Researcher: The surface our nanobody covers spans a helix, neighbouring strands and loops of a type II toxin-antitoxin system HicB family antitoxin from an Omnitrophica bacterium.

Target: MPNTIEIDGFEAAINYDSDLKMFRGEFLGMNGGVDFYARDSEDLEKEALLSLKVFFQMCQEDGVKPQKTD

Starting nanobody: EVQLVESGGGLVQPGGSLRLSCAASDYIRGSDFQGWYRQAPGKGREFVAAIFMGEPEDYADSVKGRFTISRDNSKNTVYLQMNSLRAEDTAVYYCAAMFPGRVGSVYWGQGTQVTVSS

Modeller: The complexes are computed models, so every structure and binding outcome is a prediction, not a measurement. Numbering is sequential along each chain, not an antibody scheme. Replaced residues are the binder's; the partners they touch are the target's.

Researcher: P100 in CDR3 has no steady contact. Does P100I do anything to binding?

Modeller: Yes, it strengthens predicted binding. Isoleucine rests against S51, V54, F55 and M58, probably covering a hydrophobic patch on the helix. This candidate becomes the incumbent, the best design so far and the base for further replacements.

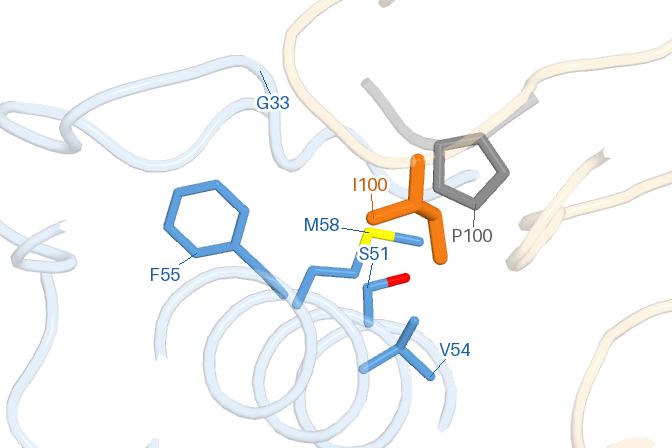
P100I beside target V54, F55 and M58, with the old side chain gray, the new orange and target residues blue. These views use one predicted model apiece and draw its polar contacts as dashes; the text counts only contacts that most of the models share.

Researcher: M98 touches D35 and Y37; P56 and V103 lack steady partners. What's the verdict on P56I+M98D+V103R?

Modeller: Favourable: modelled binding improves, and all three stay. I56 meets D43, R103 grazes G33, and D98 hydrogen-bonds to Y37, though near the like-charged D35. No replacement can take sole credit.

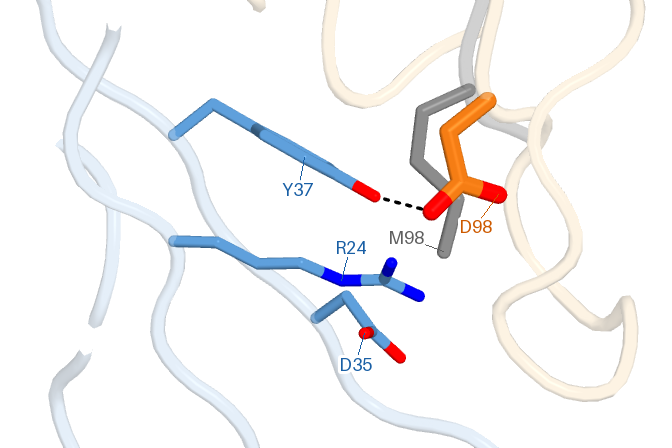
M98D with target R24, D35 and Y37.

Researcher: F33 in CDR1 covers L20, M22 and Y37; M53 in CDR2 touches L50 and S51, its backbone bonding to E47. Does F33I+M53W hold on more tightly?

Modeller: Seemingly not; its predicted grip loosens greatly. I33 loses L20, and W53 reaches V54, but binder positions 53 and 54 lose their backbone bonds to E47. Tryptophan's bulk may displace CDR2.

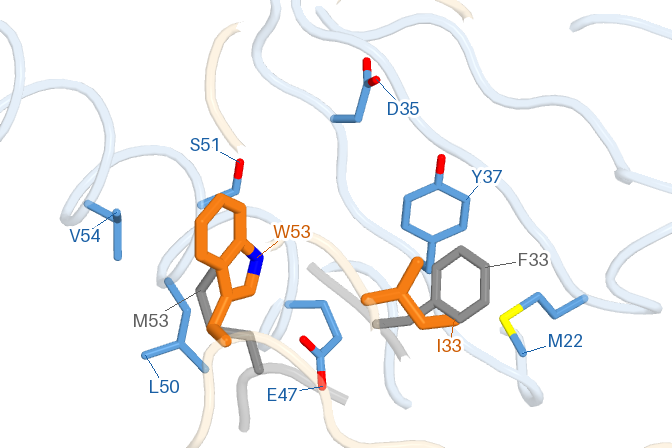
F33I+M53W with target M22, Y37, E47 and L50.

Researcher: F52 contacts M22 and Y37 through R39, G54's backbone bonds to E47, and I100 touches V54 and M58. Is F52W+G54F+I100L a downgrade?

Modeller: Yes, a large predicted downgrade. W52 bonds to Y37's backbone, F54 meets L50 and L100 trades M58 for V34 and S51. Binder M53 loses its E47 bond and I56 leaves D43, suggesting a crowded CDR2.

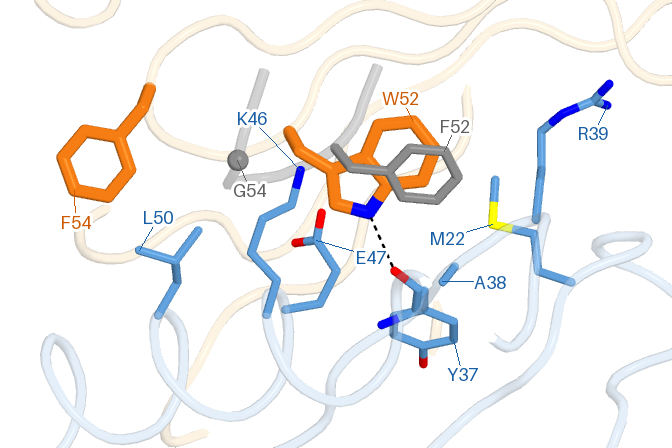
F52W+G54F with target Y37, E47 and L50.

Researcher: G101 only brushes G33 and M58. With those same F52 and I100 contacts at stake, what's the likely effect of F52Y+I100F+G101D?

Modeller: A predicted loss in binding. The nanobody shifts: Y52 bonds to E47 and Y37's backbone, F100 leaves the helix for E26 and D35, and D101 has no steady partner. The new bonds apparently cannot repay the lost packing.

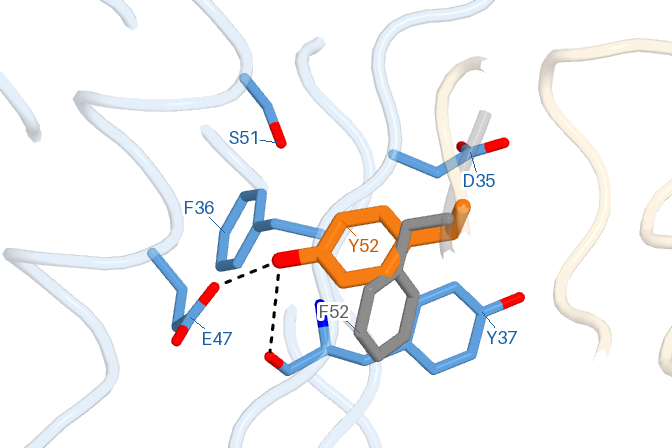
F52Y near target Y37 and E47, with the old binder laid onto the new pose.

Researcher: A50 grazes M22, D98 bonds to Y37, and R103 grazes G33. Does A50M+D98K+R103S change binding at all?

Modeller: Yes, it sharply weakens predicted binding. M50 rests on M22, K98 forms a salt bridge with D35, and S103 still grazes G33. Losses elsewhere, including binder M53's bond to E47, may outweigh the new charge pair.

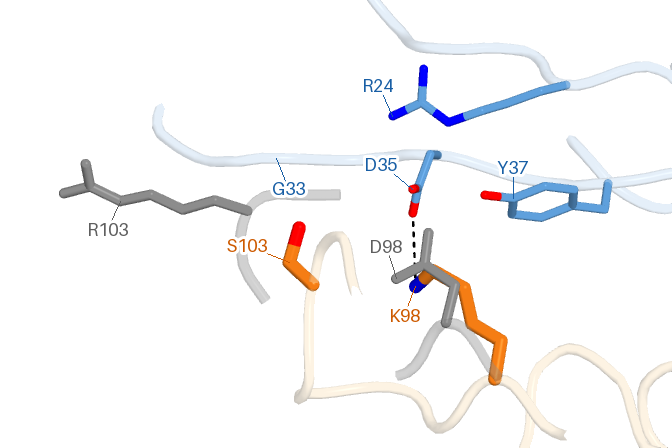
D98K+R103S with target G33, D35 and Y37.

Researcher: What's the verdict on G101Y, where glycine skims G33 and M58?

Modeller: Neutral; expected binding is about unchanged. Tyrosine leans on M58 and binder R29 pairs with E61, apparently adding little.

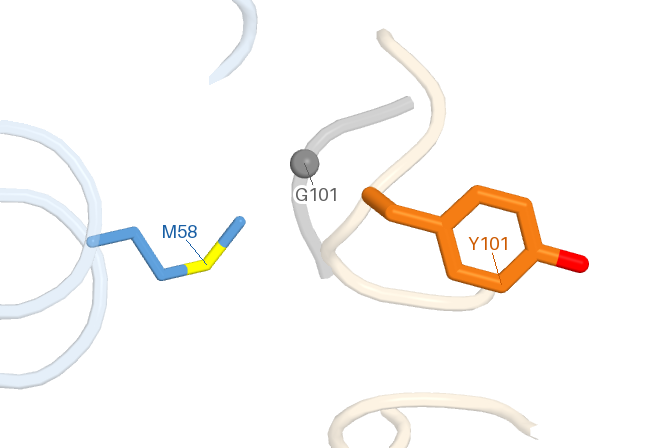
G101Y with target M58.

Researcher: R103 hardly reaches G33. Does R103Y hold the target more tightly?

Modeller: Seemingly not; the modelled grip is far looser. Tyrosine finds no steady partner, the pose moves, and binder R29 loses M58 and D62. Arginine's slight contact doesn't explain so large an effect.

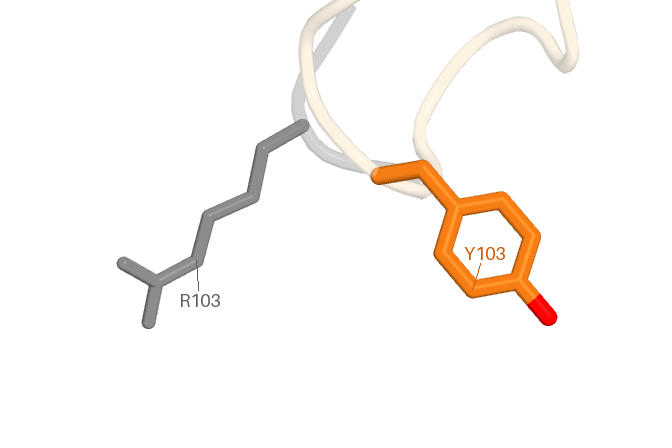
R103Y, with the old binder laid onto the new pose and no target residue close enough to draw.

Researcher: D98 bonds to Y37 and sits near D35. Should D98S count as a downgrade?

Modeller: No, a predicted upgrade, and the new incumbent. Serine still touches Y37 and plausibly relieves repulsion from D35. Binder R103 now bonds to G33's backbone, and G54's backbone to K46.

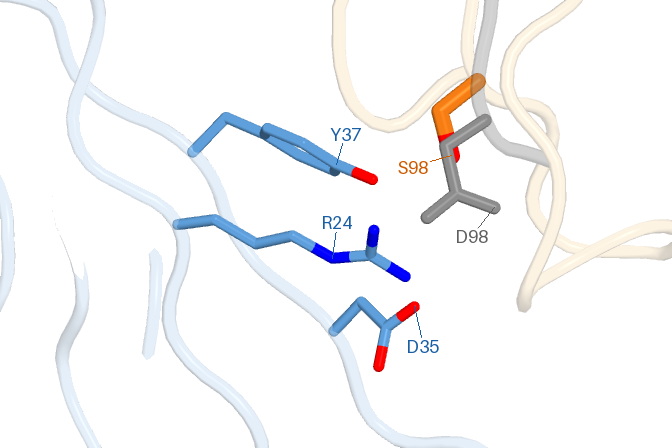
D98S with target R24, D35 and Y37.

Researcher: F52 covers M22 and Y37 through R39; M53 touches E47, L50 and S51; R103 contacts G33 through D35, plus S51. What's the likely effect of F52D+M53R+R103Y?

Modeller: A large loss in computed binding. D52 faces the like-charged E47, R53 touches only V54, and Y103 has no steady contact. Charges probably suit these packing positions poorly, though R103Y already hurts alone.

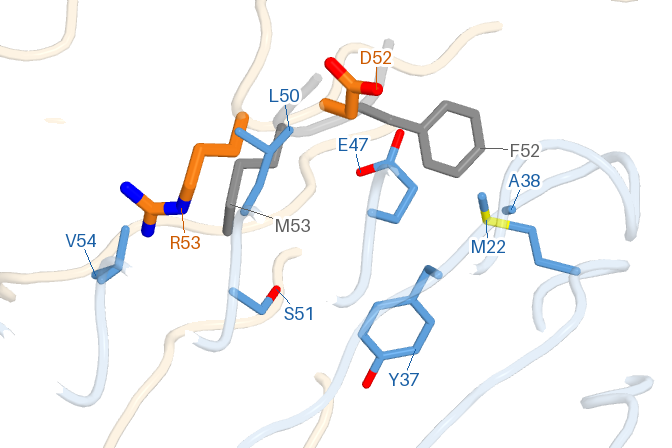
F52D+M53R with target Y37, E47 and V54.

Researcher: D32 lies against Y37, and G54's backbone bonds to K46 and E47. Does D32A+G54S do anything to binding?

Modeller: Yes, predicted binding strengthens, and both carry forward. A32 keeps Y37, while S54 touches K46 and bonds to E47 through both backbone and side chain. That added hydroxyl, or shedding a negative charge near an acidic surface, could explain it.

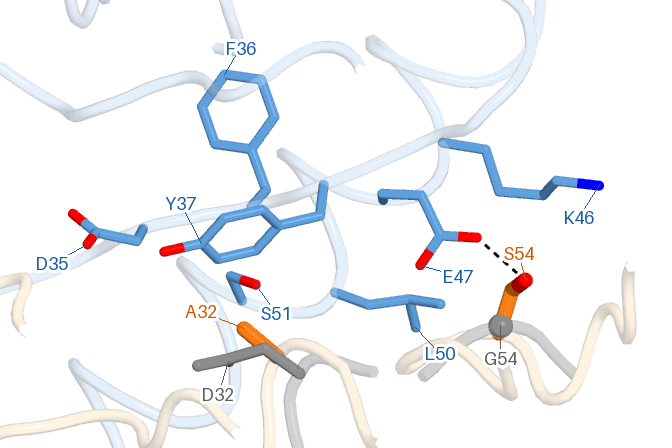
D32A+G54S with target D35, Y37, K46 and E47.

Researcher: G30 brushes V54, and F33 covers L20, M22 and Y37. What's the verdict on G30S+F33K?

Modeller: Unfavourable, with weaker predicted binding. Both keep the same partners, so contacts don't explain it. Perhaps lysine's charge is costly on that hydrophobic patch.

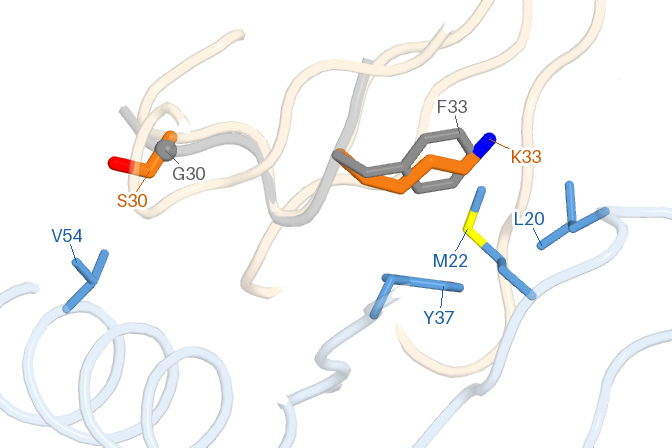
G30S+F33K with target L20, M22, Y37 and V54.

Researcher: S98 now bonds to Y37, G101 shares a backbone bond with G33, and R102 skims G33. Does S98D+G101Y+R102L hold on more tightly?

Modeller: Seemingly not; its modelled grip stays similar. Y101 adds helix contacts, L102 bonds to G33 backbone to backbone, and D98 pairs with R24. Renewed repulsion from D35 may offset these gains.

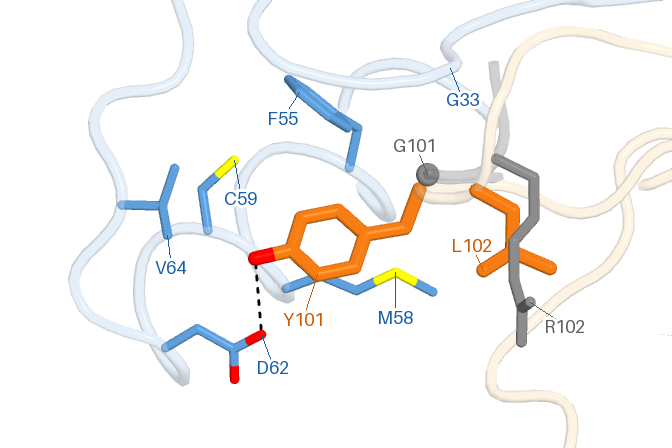
G101Y+R102L with target G33, F55, M58 and D62.

Researcher: F52 now also touches E47, S54 bonds to E47, and D58 forms a salt bridge with R39. Is F52W+S54R+D58I a downgrade?

Modeller: Yes, a predicted downgrade. W52 adds D43, and R54 pairs with D43 and E47 but sits near the positive K46. I58 touches R39 without the salt bridge. That loss, repulsion or bulk could be responsible.

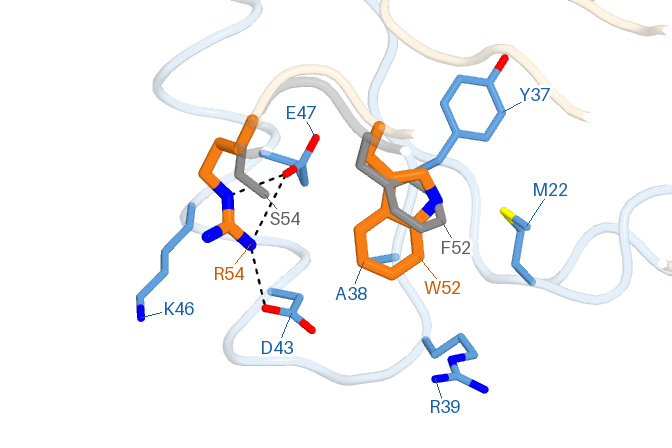
F52W+S54R with target R39, D43, K46 and E47.

Researcher: Given G101's backbone bond to G33, what's the likely effect of G101Y alone on this incumbent?

Modeller: Likely no real change in computed binding. Tyrosine keeps that bond, lies against F55 and M58, and hydrogen-bonds to D62. Burying its polar group may cost what the contacts earn.

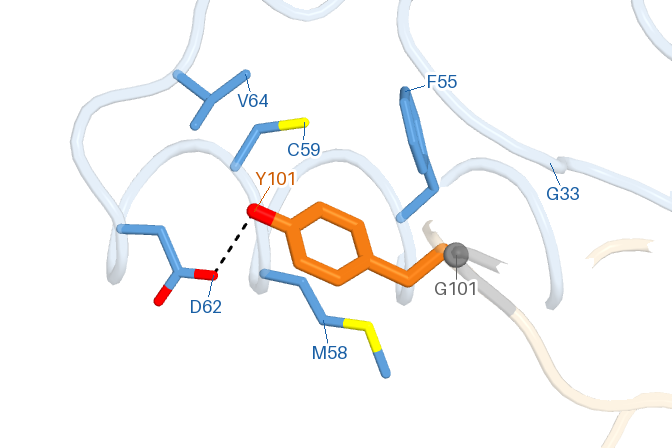
G101Y with target G33, F55, M58 and D62.

Researcher: F33 and V106 both touch L20, while M53 lies on L50 and V54. Does F33L+M53H+V106W affect binding?

Modeller: Yes, it greatly weakens predicted binding. H53 adds a bond to S51 and W106 one to Y37, but L33 loses L20, as isoleucine does. Poorer hydrophobic coverage is a plausible cause.

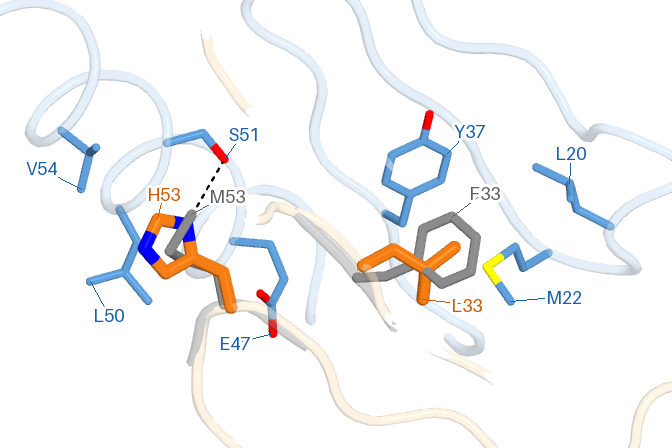
F33L+M53H with target L20, Y37, L50 and S51.

Researcher: R29 touches M58 and pairs with E61 and D62, A32 meets Y37, and R102 grazes G33. What's the verdict on R29F+A32K+R102Y?

Modeller: Neutral, with similar expected binding. F29 and Y102 lack steady partners, while K32 gains a salt bridge to D35. Gains and losses may cancel.

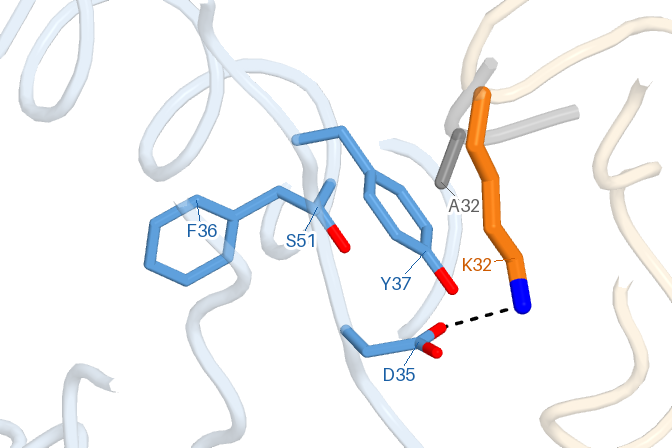
A32K with target D35 and Y37.

Researcher: I28 has no steady contact, and G101 bonds to G33. Does I28R+G101Y grip more tightly?

Modeller: Seemingly not; the predicted grip stays similar. R28 finds no partner, and Y101 again reaches F55, M58 and D62, apparently without net benefit.

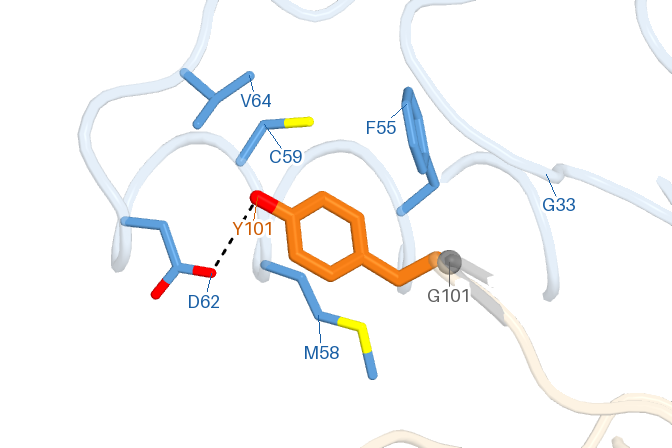
G101Y beside target G33, F55, M58 and D62.

Researcher: Which candidate is best overall?

Modeller: The incumbent carrying D32A+G54S+P56I+M98S+P100I+V103R. It is predicted to bind far better than the start, with a confidently modelled interface.

Its sequence: EVQLVESGGGLVQPGGSLRLSCAASDYIRGSAFQGWYRQAPGKGREFVAAIFMSEIEDYADSVKGRFTISRDNSKNTVYLQMNSLRAEDTAVYYCAASFIGRRGSVYWGQGTQVTVSS

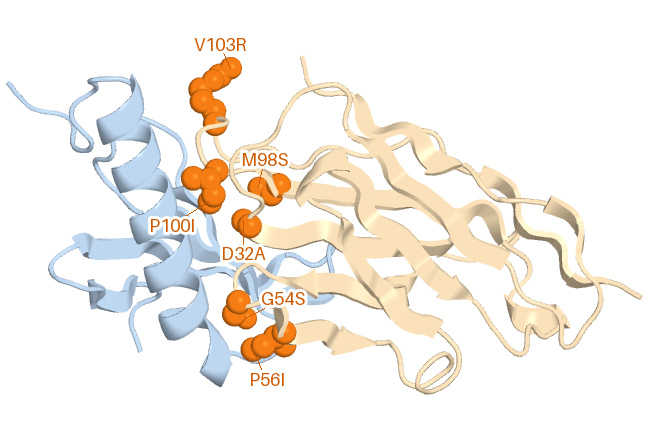
The final complex, target pale blue and binder pale orange, with side chains that differ from the start as orange spheres.

Researcher: What does this target want from a binder?

Modeller: The predictions favour hydrophobic cover on two patches. Binder F33 and F52 lie over target M22 and Y37, while the binder's own Y37, V106 and W108 surround target L20. Binder M53 and I100 cover the helix from L50 to M58. Around these, they favour binder D58 against target R39, arginine at 103, and small side chains at 32, 54 and 98, with serines bonding to target E47 and Y37. Only P100I and D98S show their benefit in isolation.

They disfavour tyrosine at binder 103 and, on evidence from combined replacements, swapping out F33, F52 or M53 or putting bulk at 54, near the backbone bonds to target E47. Extra contacts alone are not enough: tyrosine at binder 101 repeatedly adds them without improving predicted binding.